# Shaping a helical minibinder against a dual specificity phosphatase

The starting design was a helical minibinder of 71 residues, modelled against a largely helical face of a dual specificity protein phosphatase from Characiphysae.

Target sequence: MYSTTTTSPHHIPLRTVATNVKLLQQLRVTHILNAAEGDSYMHVNTGAEYYVDTGIIYHGVPANDMDYFNLSIYFEECADFIAQALAYKGDRGKVYVHCQKGYSRSATVVVAYLMLRHKLDVRAALATVREKREIGPNDGFLYQLCQLNDKLETEGKL

Starting design: MRASEFFEKLERYVRAAGDPESRELFRQFIRAYAYLGSDDTEETREELKRLLKRLEDISGIELDIDEFFRQ

This is the structural model for those sequences.
């Protein structure tokens, strides 16, 4: 259902796209970020081993879609992965960022990337992603993005 | 009071109070604040002001409302 602004989005359910290697290769996806790594009902049970021999570079974080889950501890490592993916082979990389439902965890990670690497404040970053896709970070994630915004402002980075 | 200081004090208040109404007001406030860049109208600014006033009233935490509209 949801795909991030860093790839060409499609109307196929995000979990179905993430596990369909043929489709990912047809879309020329080079990197995949699983913001819901795990084996529960709210996770997508993949890993680096799932994409071995495919040419797709994988990163996963074990995030729960709960308002008390601290997703912010993963913001920098996910932003690094997205930035590396987009710079891959002379800026030809395509990164697919997903979670299970597609609009909370993965959306939050992409918004944080824009804030950390493109210096957008939280309002601008949310607006940018929202223009391209329906998103709905849970209320705890929205608060964590607001906390990131305040930190970046205090540090003079916005 | 700076916006960041207000967020922290308000979150602590809502956590300690534990009641559903305070949690809902805080959630509505965070959403209105965060999405203002997507939907910045007279109506959405007035809604944010109403939520801030309600949260000020229940928490006793005073703030400079103009600080929230400078970003």
């Amino acid at each position: 259902m949801y795909s991030t602004t860093t790839t060409s989005p499609h109307h196929i359910p995000l979990r179905t796209v993430a596990t369909n290697v043929k489709l990912l290769q047809q879309l020329r996806v080079t990197h995949i970020l699983n913001a819901a790594e795990g084996d529960s009902y709210m996770h997508v049970n993949t890993g680096a081993e799932y994409y071995v021999d495919t040419g797709i570079i994988y990163h996963g974080v074990p995030a729960n879609d709960m308002d008390y889950f601290n997703l912010s501890i993963y913001f920098e490592e996910c932003a690094d992965f997205i930035a590396q993916a987009l710079a891959y082979k002379g800026d030809r990389g395509k990164v697919y960022v997903h979670c299970q439902k597609g609009y909370s965890r993965s959306a939050t990670v992409v918004v944080a990337y824009l804030m950390l690497r493109h210096k957008l404040d939280v309002r601008a970053a949310l607006a940018t992603v929202r223009e391209k896709r329906e998103i709905g970070p849970n209320d705890g994630f929205l608060y964590q993005l607001c906390q990131l915004n305040d930190k970046l402002e205090t540090e003079g980075k916005l | 009071m700076r916006a960041s200081e207000f967020f922290e004090k308000l979150e602590r208040y809502v956590r300690a109070a534990g009641d559903p109404e305070s949690r809902e007001l805080f959630r509505q406030f965070i959403r209105a604040y965060a999405y203002l860049g997507s939907d910045d109208t007279e109506e959405t600014r007035e809604e944010l002001k109403r939520l801030l006033k309600r949260l000020e009233d229940i928490s006793g935490i005073e703030l400079d409302i103009d600080e929230f509209f400078r970003q």

All structures and binding effects described here were computed, not measured.

The binder's second helix supplied most of the interface. Phe26, Ile30 and Tyr35 covered a patch formed by target Leu126, Arg130, Leu142 and Tyr143, while Arg27 and Arg31 made salt bridges with target Asp139. Binder Tyr33 lay against target Arg123 and Cys146, with a backbone hydrogen bond to the arginine. From the first helix, Ser4 hydrogen-bonded to target Asp150, Phe7 met target Cys146, and Glu11 leaned on target Tyr143.

Each design below was made by mutating the best binder so far, called the reference.

## 1. Glutamate 11 to valine

With glutamate 11 changed to valine, the binder was predicted to fall far short of the reference. The glutamate had rested against target Tyr143, whereas the mutant could not be placed reliably on the target. Valine lacks the carboxylate and is a poorer helix former, and either could have mattered.

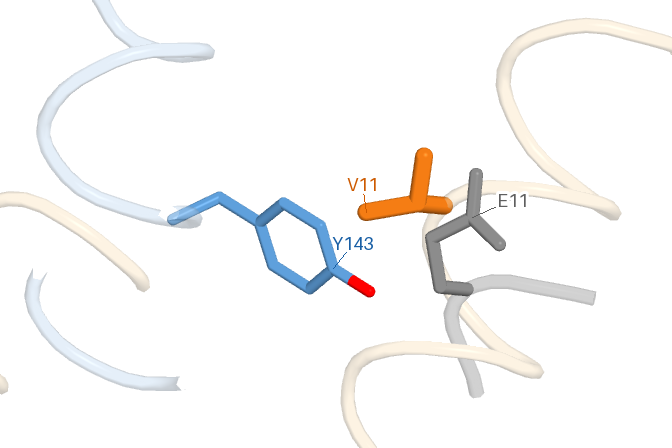
Glutamate 11 to valine beside target Tyr143, with the old side chain gray, the new one orange and the target blue. Each close-up shows one of several predicted models, with close polar atoms joined by dashes; the text follows the consensus of the predictions, so the two can differ.

## 2. Glutamate 8 to aspartate

For glutamate 8 to aspartate, expected binding was on par with the reference. This first-helix glutamate only grazed target Tyr143, so there was apparently little to lose when the shorter aspartate fell out of contact. The starting design remained the reference.

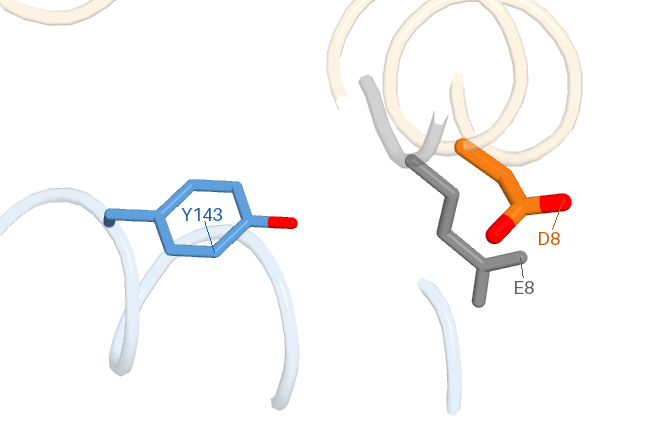
Glutamate 8 to aspartate, with target Tyr143.

## 3. Serine 4 to alanine, phenylalanine 7 to methionine, glutamate 56 to leucine

Taking serine 4 to alanine, phenylalanine 7 to methionine and glutamate 56 to leucine together, the predicted verdict was favorable. Ala4 stayed against target Asp150 without the serine's hydrogen bond. Met7 only brushed target Tyr143 and Cys146, and position 56, in the third helix, remained outside the interface.

Elsewhere, binder Arg2 gained a salt bridge to target Asp150, which may have outweighed the lighter local contacts. No single mutation could be credited, and all three entered the new reference.

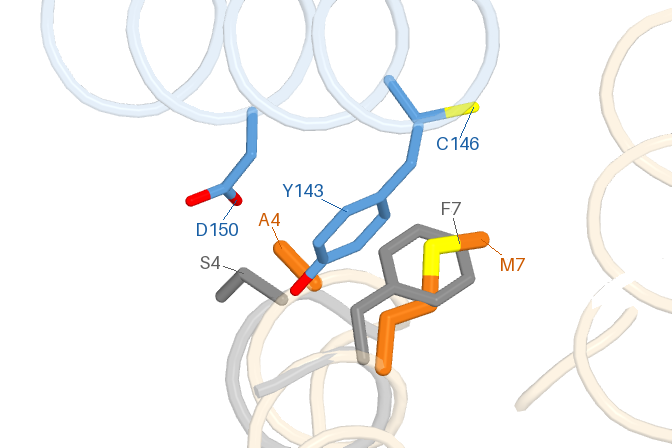
Phenylalanine 7 to methionine and serine 4 to alanine, with target Tyr143, Cys146 and Asp150.

## 4. Tyrosine 35 to glutamine, serine 38 to asparagine

The design combining tyrosine 35 to glutamine and serine 38 to asparagine was computed to underperform the reference badly. Tyr35 had spanned target Leu126, Arg130 and Leu142, with Ser38 also against that arginine, and no convincing pose survived the change. Losing an aromatic ring over the leucines is a plausible cause, though the mutations were not separated.

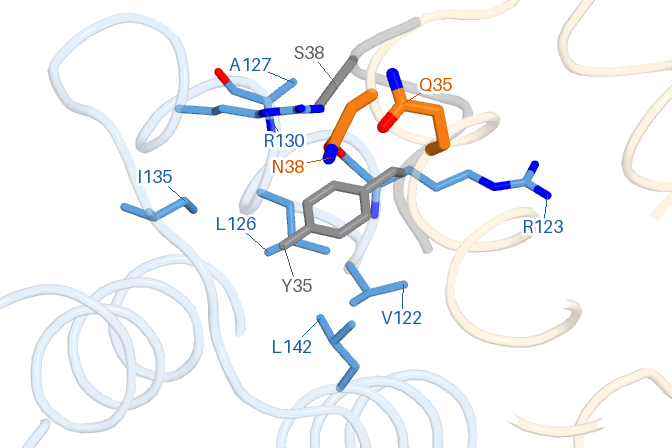
Tyrosine 35 to glutamine and serine 38 to asparagine, laid onto the reference pose near target Leu126, Arg130 and Leu142.

## 5. Glutamate 11 to aspartate

For glutamate 11 to aspartate, binding was expected to be stronger than the reference's. Aspartate kept the contact with target Tyr143 and added a hydrogen bond to it, while binder Met7 settled against target Cys146. Set beside the valine result, this suggested that the carboxylate was useful and better positioned on a shorter side chain. Asp11 was carried forward.

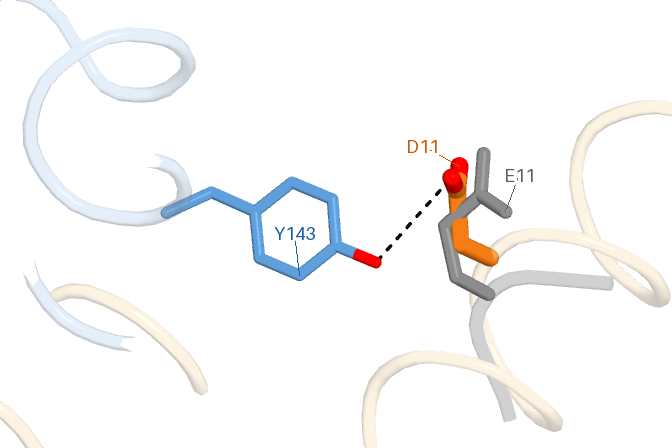
Glutamate 11 to aspartate, with target Tyr143.

## 6. Arginine 2 to alanine, tyrosine 33 to asparagine, serine 38 to asparagine

On arginine 2 to alanine, tyrosine 33 to asparagine and serine 38 to asparagine, the computed verdict was strongly unfavorable. In the reference, Arg2 reached from the N-terminal loop to form salt bridges with target Asp150 and Glu153. Tyr33 lay over target Arg123 and Cys146, and Ser38 met target Ala127 and Arg130. The mutant had no dependable pose, and with such widely spread contacts altered at once, the loss could not be assigned.

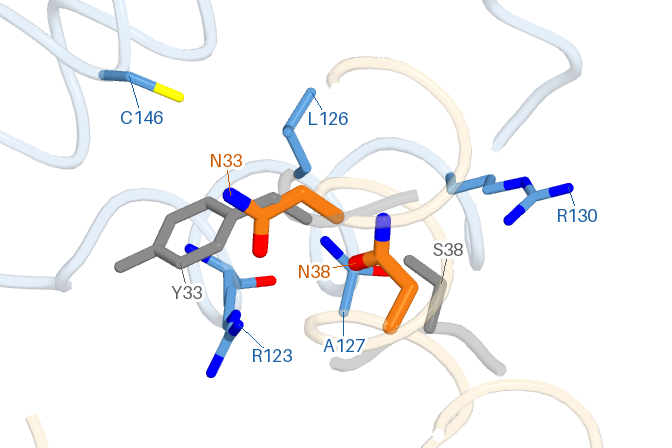
Serine 38 to asparagine and tyrosine 33 to asparagine, laid onto the reference pose near target Arg123, Ala127, Arg130 and Cys146.

## 7. Arginine 2 to asparagine, aspartate 11 to serine, tyrosine 33 to isoleucine

Changing arginine 2 to asparagine, aspartate 11 to serine and tyrosine 33 to isoleucine gave a binder predicted to lag far behind the reference. The mutations removed the charge facing target Asp150 and Glu153, the carboxylate beside target Tyr143, and the ring over target Arg123 and Cys146. Any of these might explain why its placement became uncertain.

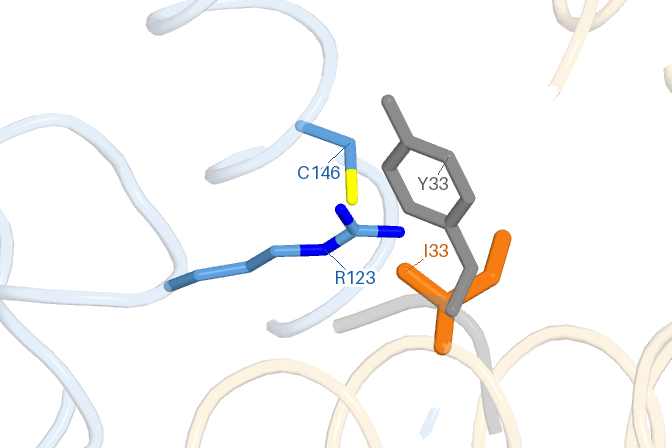
Tyrosine 33 to isoleucine, laid onto the reference pose with target Arg123 and Cys146.

## 8. Arginine 31 to valine

With arginine 31 to valine, expected binding was weaker than the reference's. The arginine had lain along target Asp139 and paired with its charge. Valine, short and neutral, only skimmed target Asp139 and Leu142, which was probably poor compensation for the salt bridge. Arg31 stayed.

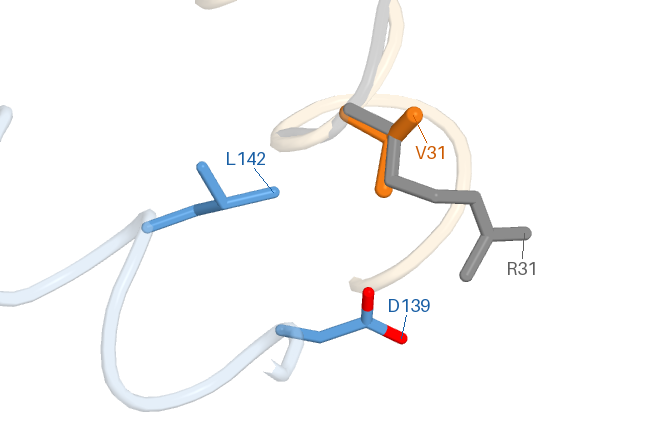
Arginine 31 to valine, with target Asp139 and Leu142.

## 9. Glutamate 8 to tyrosine, alanine 34 to glutamate, tyrosine 35 to glycine

For glutamate 8 to tyrosine, alanine 34 to glutamate and tyrosine 35 to glycine, the prediction was very unfavorable, and no trustworthy pose emerged. Glu8 had been peripheral, but Ala34 sat lightly against target Arg123, Leu126, Leu142 and Cys146. Glutamate there would bring charge close to the leucines just as glycine removed the ring covering them and loosened the helix. These were possible causes, none tested alone.

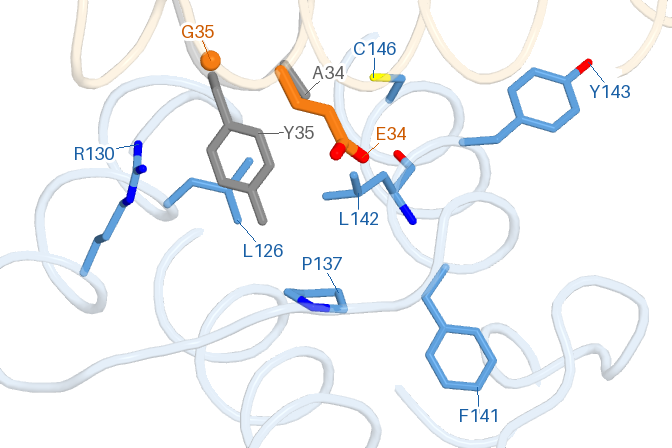
Tyrosine 35 to glycine and alanine 34 to glutamate, laid onto the reference pose near target Leu126, Arg130, Leu142 and Cys146.

## 10. Arginine 2 to lysine, serine 22 to leucine

With arginine 2 to lysine and serine 22 to leucine, the modelled binder underperformed the reference. Lysine kept the positive charge, yet the salt bridges to target Asp150 and Glu153 gave way to a glancing contact with the latter. Position 22, in the second helix, engaged the target in neither form. The lysine was therefore the likelier cause, though this design could not establish that.

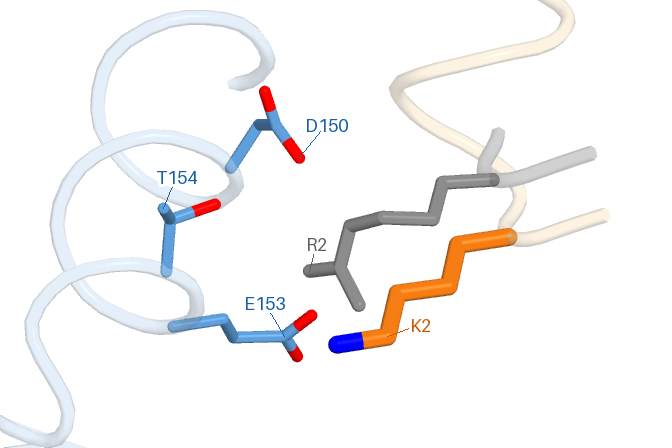
Arginine 2 to lysine, with target Asp150, Glu153 and Thr154.

## 11. Glutamate 8 to lysine, lysine 9 to arginine

For glutamate 8 to lysine with lysine 9 to arginine, predicted binding was stronger than the reference's. Where Glu8 had grazed target Tyr143, Lys8 lay against target Gln147, and binder Ala4 gained a backbone hydrogen bond to that glutamine. Position 9 made no lasting contact before or after. Closer engagement of the first helix may account for the gain, and the pair passed together into the new reference.

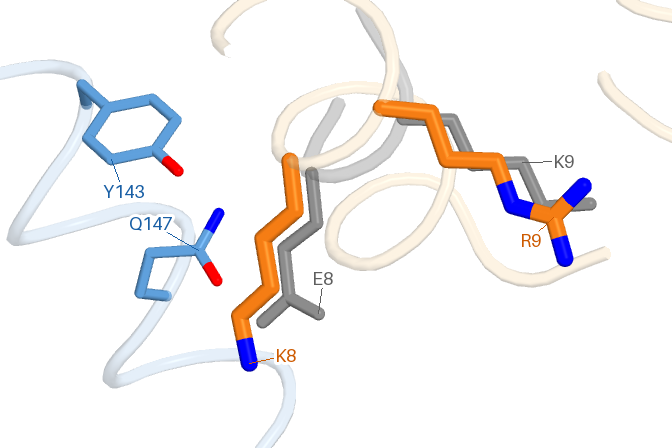
Glutamate 8 to lysine and lysine 9 to arginine, with target Tyr143 and Gln147.

## 12. Serine 22 to alanine, alanine 34 to valine

On serine 22 to alanine with alanine 34 to valine, the computed verdict was neutral. Position 22 stayed out of contact, while the larger Val34 sat more firmly against target Leu126 and Leu142. Binder Ser38 gained a hydrogen bond to target Arg130, and binder Lys8 a salt bridge to target Asp150. However, binder Ala4 and Lys8 let go of target Gln147, and binder Tyr33 of target Cys146. The changes seemed to cancel, and the reference stood.

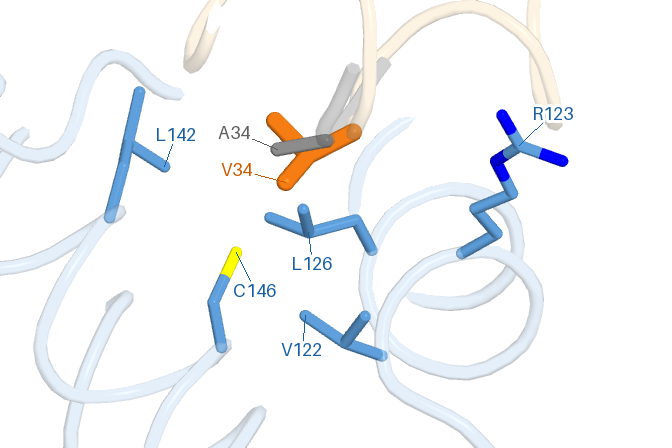
Alanine 34 to valine, with target Arg123, Leu126, Leu142 and Cys146.

## 13. Alanine 34 to valine

With alanine 34 to valine alone, the binder was predicted to perform like the reference. Valine met target Leu126, and binder Asp11 and Ser38 made hydrogen bonds to target Tyr143 and Arg130, respectively, which the current reference lacked. The contacts with target Gln147 were lost again, as was that between binder Tyr33 and target Cys146. Extra bulk here appeared merely to redistribute contacts, and Ala34 stayed.

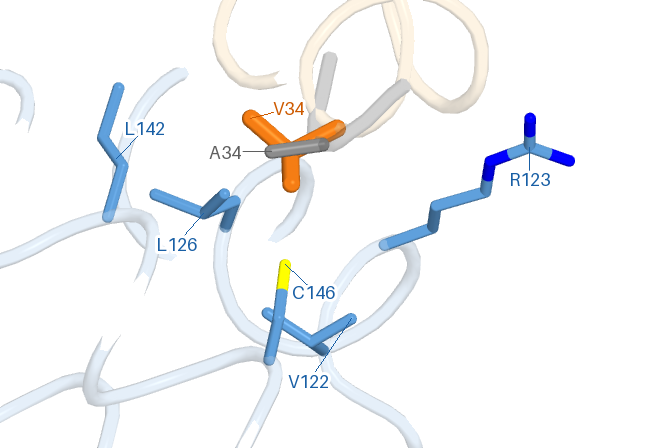
Alanine 34 to valine, among target Val122, Arg123, Leu126, Leu142 and Cys146.

## 14. Arginine 2 to phenylalanine

For arginine 2 to phenylalanine, binding was expected to be far weaker than the reference's. An uncharged ring cannot form salt bridges with target Asp150 and Glu153, and it found no other stable partner. The first helix also lost its hold on target Gln147 and the contact of its Met7 with target Tyr143. Binder Lys8 paired with target Asp150 and binder Asp11 hydrogen-bonded to target Tyr143, apparently without making up the difference.

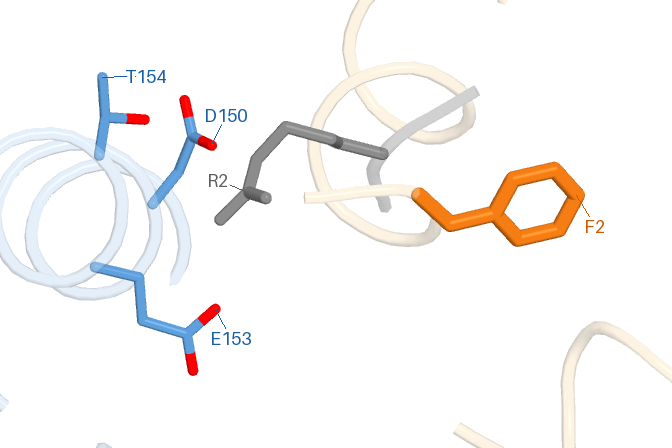
Arginine 2 to phenylalanine, with target Asp150, Glu153 and Thr154.

## 15. Arginine 2 to lysine, phenylalanine 68 to leucine

Taking arginine 2 to lysine with phenylalanine 68 to leucine, the predicted verdict was strongly unfavorable. Lys2 failed to hold the target's acidic pair, and the contacts with target Gln147 disappeared. Binder Phe68, in the fourth helix, had made a backbone hydrogen bond to target Arg123 in the starting design, but had no persistent contact in the reference, nor did leucine gain one. The contacts did not explain why this loss exceeded that of design 10.

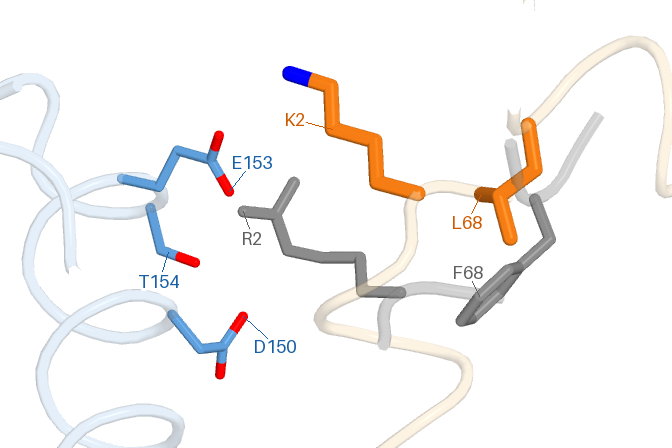
Arginine 2 to lysine and phenylalanine 68 to leucine, with target Asp150, Glu153 and Thr154.

## 16. Arginine 2 to lysine, arginine 23 to alanine, glutamine 28 to arginine

The binder carrying arginine 2 to lysine, arginine 23 to alanine and glutamine 28 to arginine was computed to underperform the reference. Lys2 only brushed target Asp150 and Thr154, while second-helix positions 23 and 28 remained off the interface. The missing salt bridges were again the probable cause.

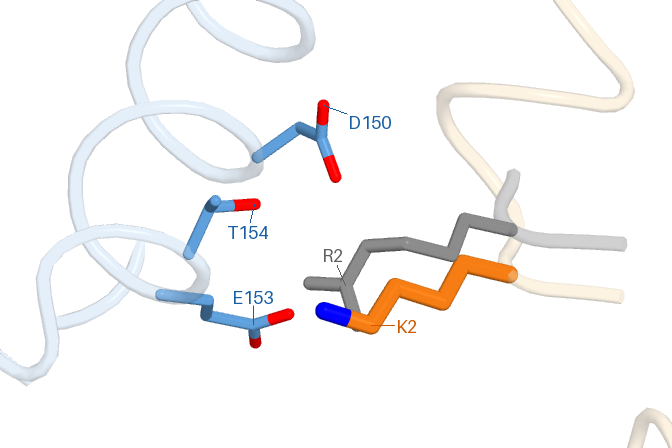
Arginine 2 to lysine, near target Asp150, Glu153 and Thr154.

## 17. Arginine 2 to lysine

For arginine 2 to lysine alone, expected binding was weaker than the reference's. The salt bridges dwindled to a light touch on target Asp150, and binder Ala4 and Lys8 lost target Gln147. With the mutation isolated, positive charge alone looked insufficient. Arginine's longer reach and broad guanidinium group probably let it span both carboxylates as lysine's amine could not.

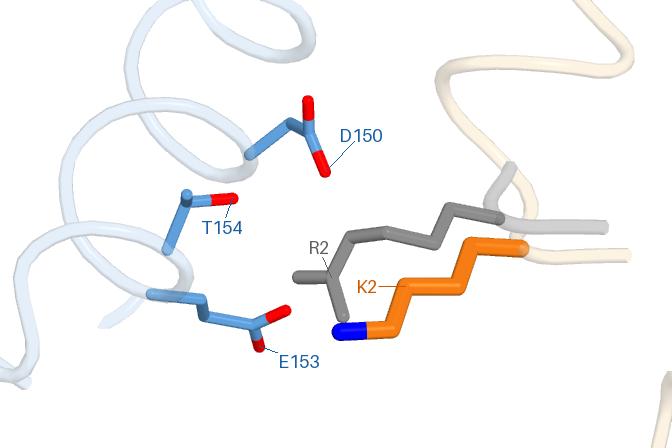
Arginine 2 to lysine, shown with target Asp150, Glu153 and Thr154.

## 18. Arginine 2 to lysine, glutamate 21 to aspartate

On arginine 2 to lysine with glutamate 21 to aspartate, the prediction was unfavorable. Lys2 again traded the salt bridges for a faint contact with target Asp150, and target Gln147 was released. Position 21, in the second helix, stayed clear of the target. The result resembled that of lysine alone, and the reference was kept.

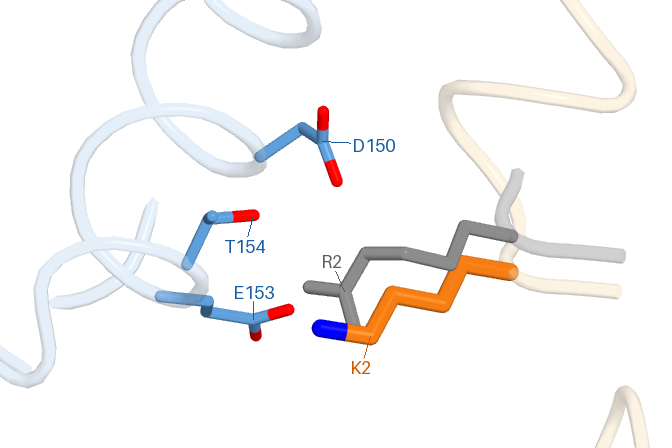
Arginine 2 to lysine, alongside target Asp150, Glu153 and Thr154.

## The best design and what the target wants

Design 11 was the best overall, with a confidently modelled interface and predicted binding far better than the starting design's.

Final design: MRAAEFMKRLDRYVRAAGDPESRELFRQFIRAYAYLGSDDTEETREELKRLLKRLLDISGIELDIDEFFRQ

It carried serine 4 to alanine, phenylalanine 7 to methionine, glutamate 8 to lysine, lysine 9 to arginine, glutamate 11 to aspartate and glutamate 56 to leucine.

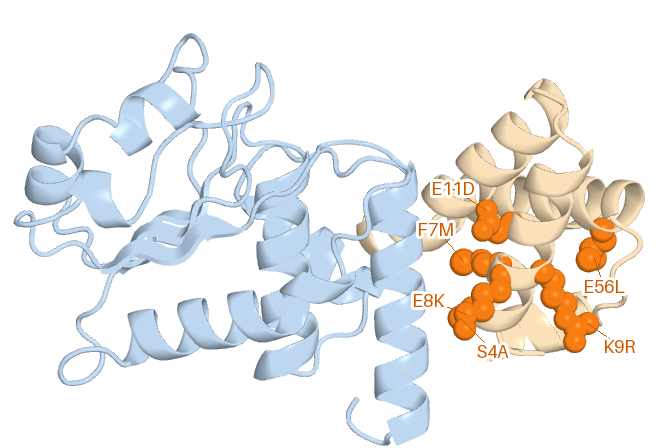
The final complex, with the target pale blue, the binder pale orange and the side chains that differ from the start as orange spheres.

The predictions favor a binder with a nonpolar center and arginines facing the target's acids. The clearest preference is for Arg2 against target Asp150 and Glu153, followed by Arg31 against target Asp139. In the final model, binder Arg27 also paired with target Asp67, and binder Arg15 rested on target Tyr68, although neither position was varied.

At the center, the models favor keeping Tyr35 over target Leu126, Arg130 and Leu142, and Tyr33 over target Arg123 and Cys146, with the caveat that both were replaced only alongside other mutations. Binder Phe26 and Ile30 completed that surface but went untested. Position 34 suits a small nonpolar residue, with alanine and valine about equal.

Along the first helix, the favored combination has Ala4 and Lys8 at target Gln147, and Met7 across target Tyr143 and Cys146. Aspartate is preferred at position 11, although its hydrogen bond to target Tyr143 did not persist in the final model.

The predictions argue against valine at binder positions 11 and 31, against stripping the central aromatic rings, and against replacing Arg2, even with lysine.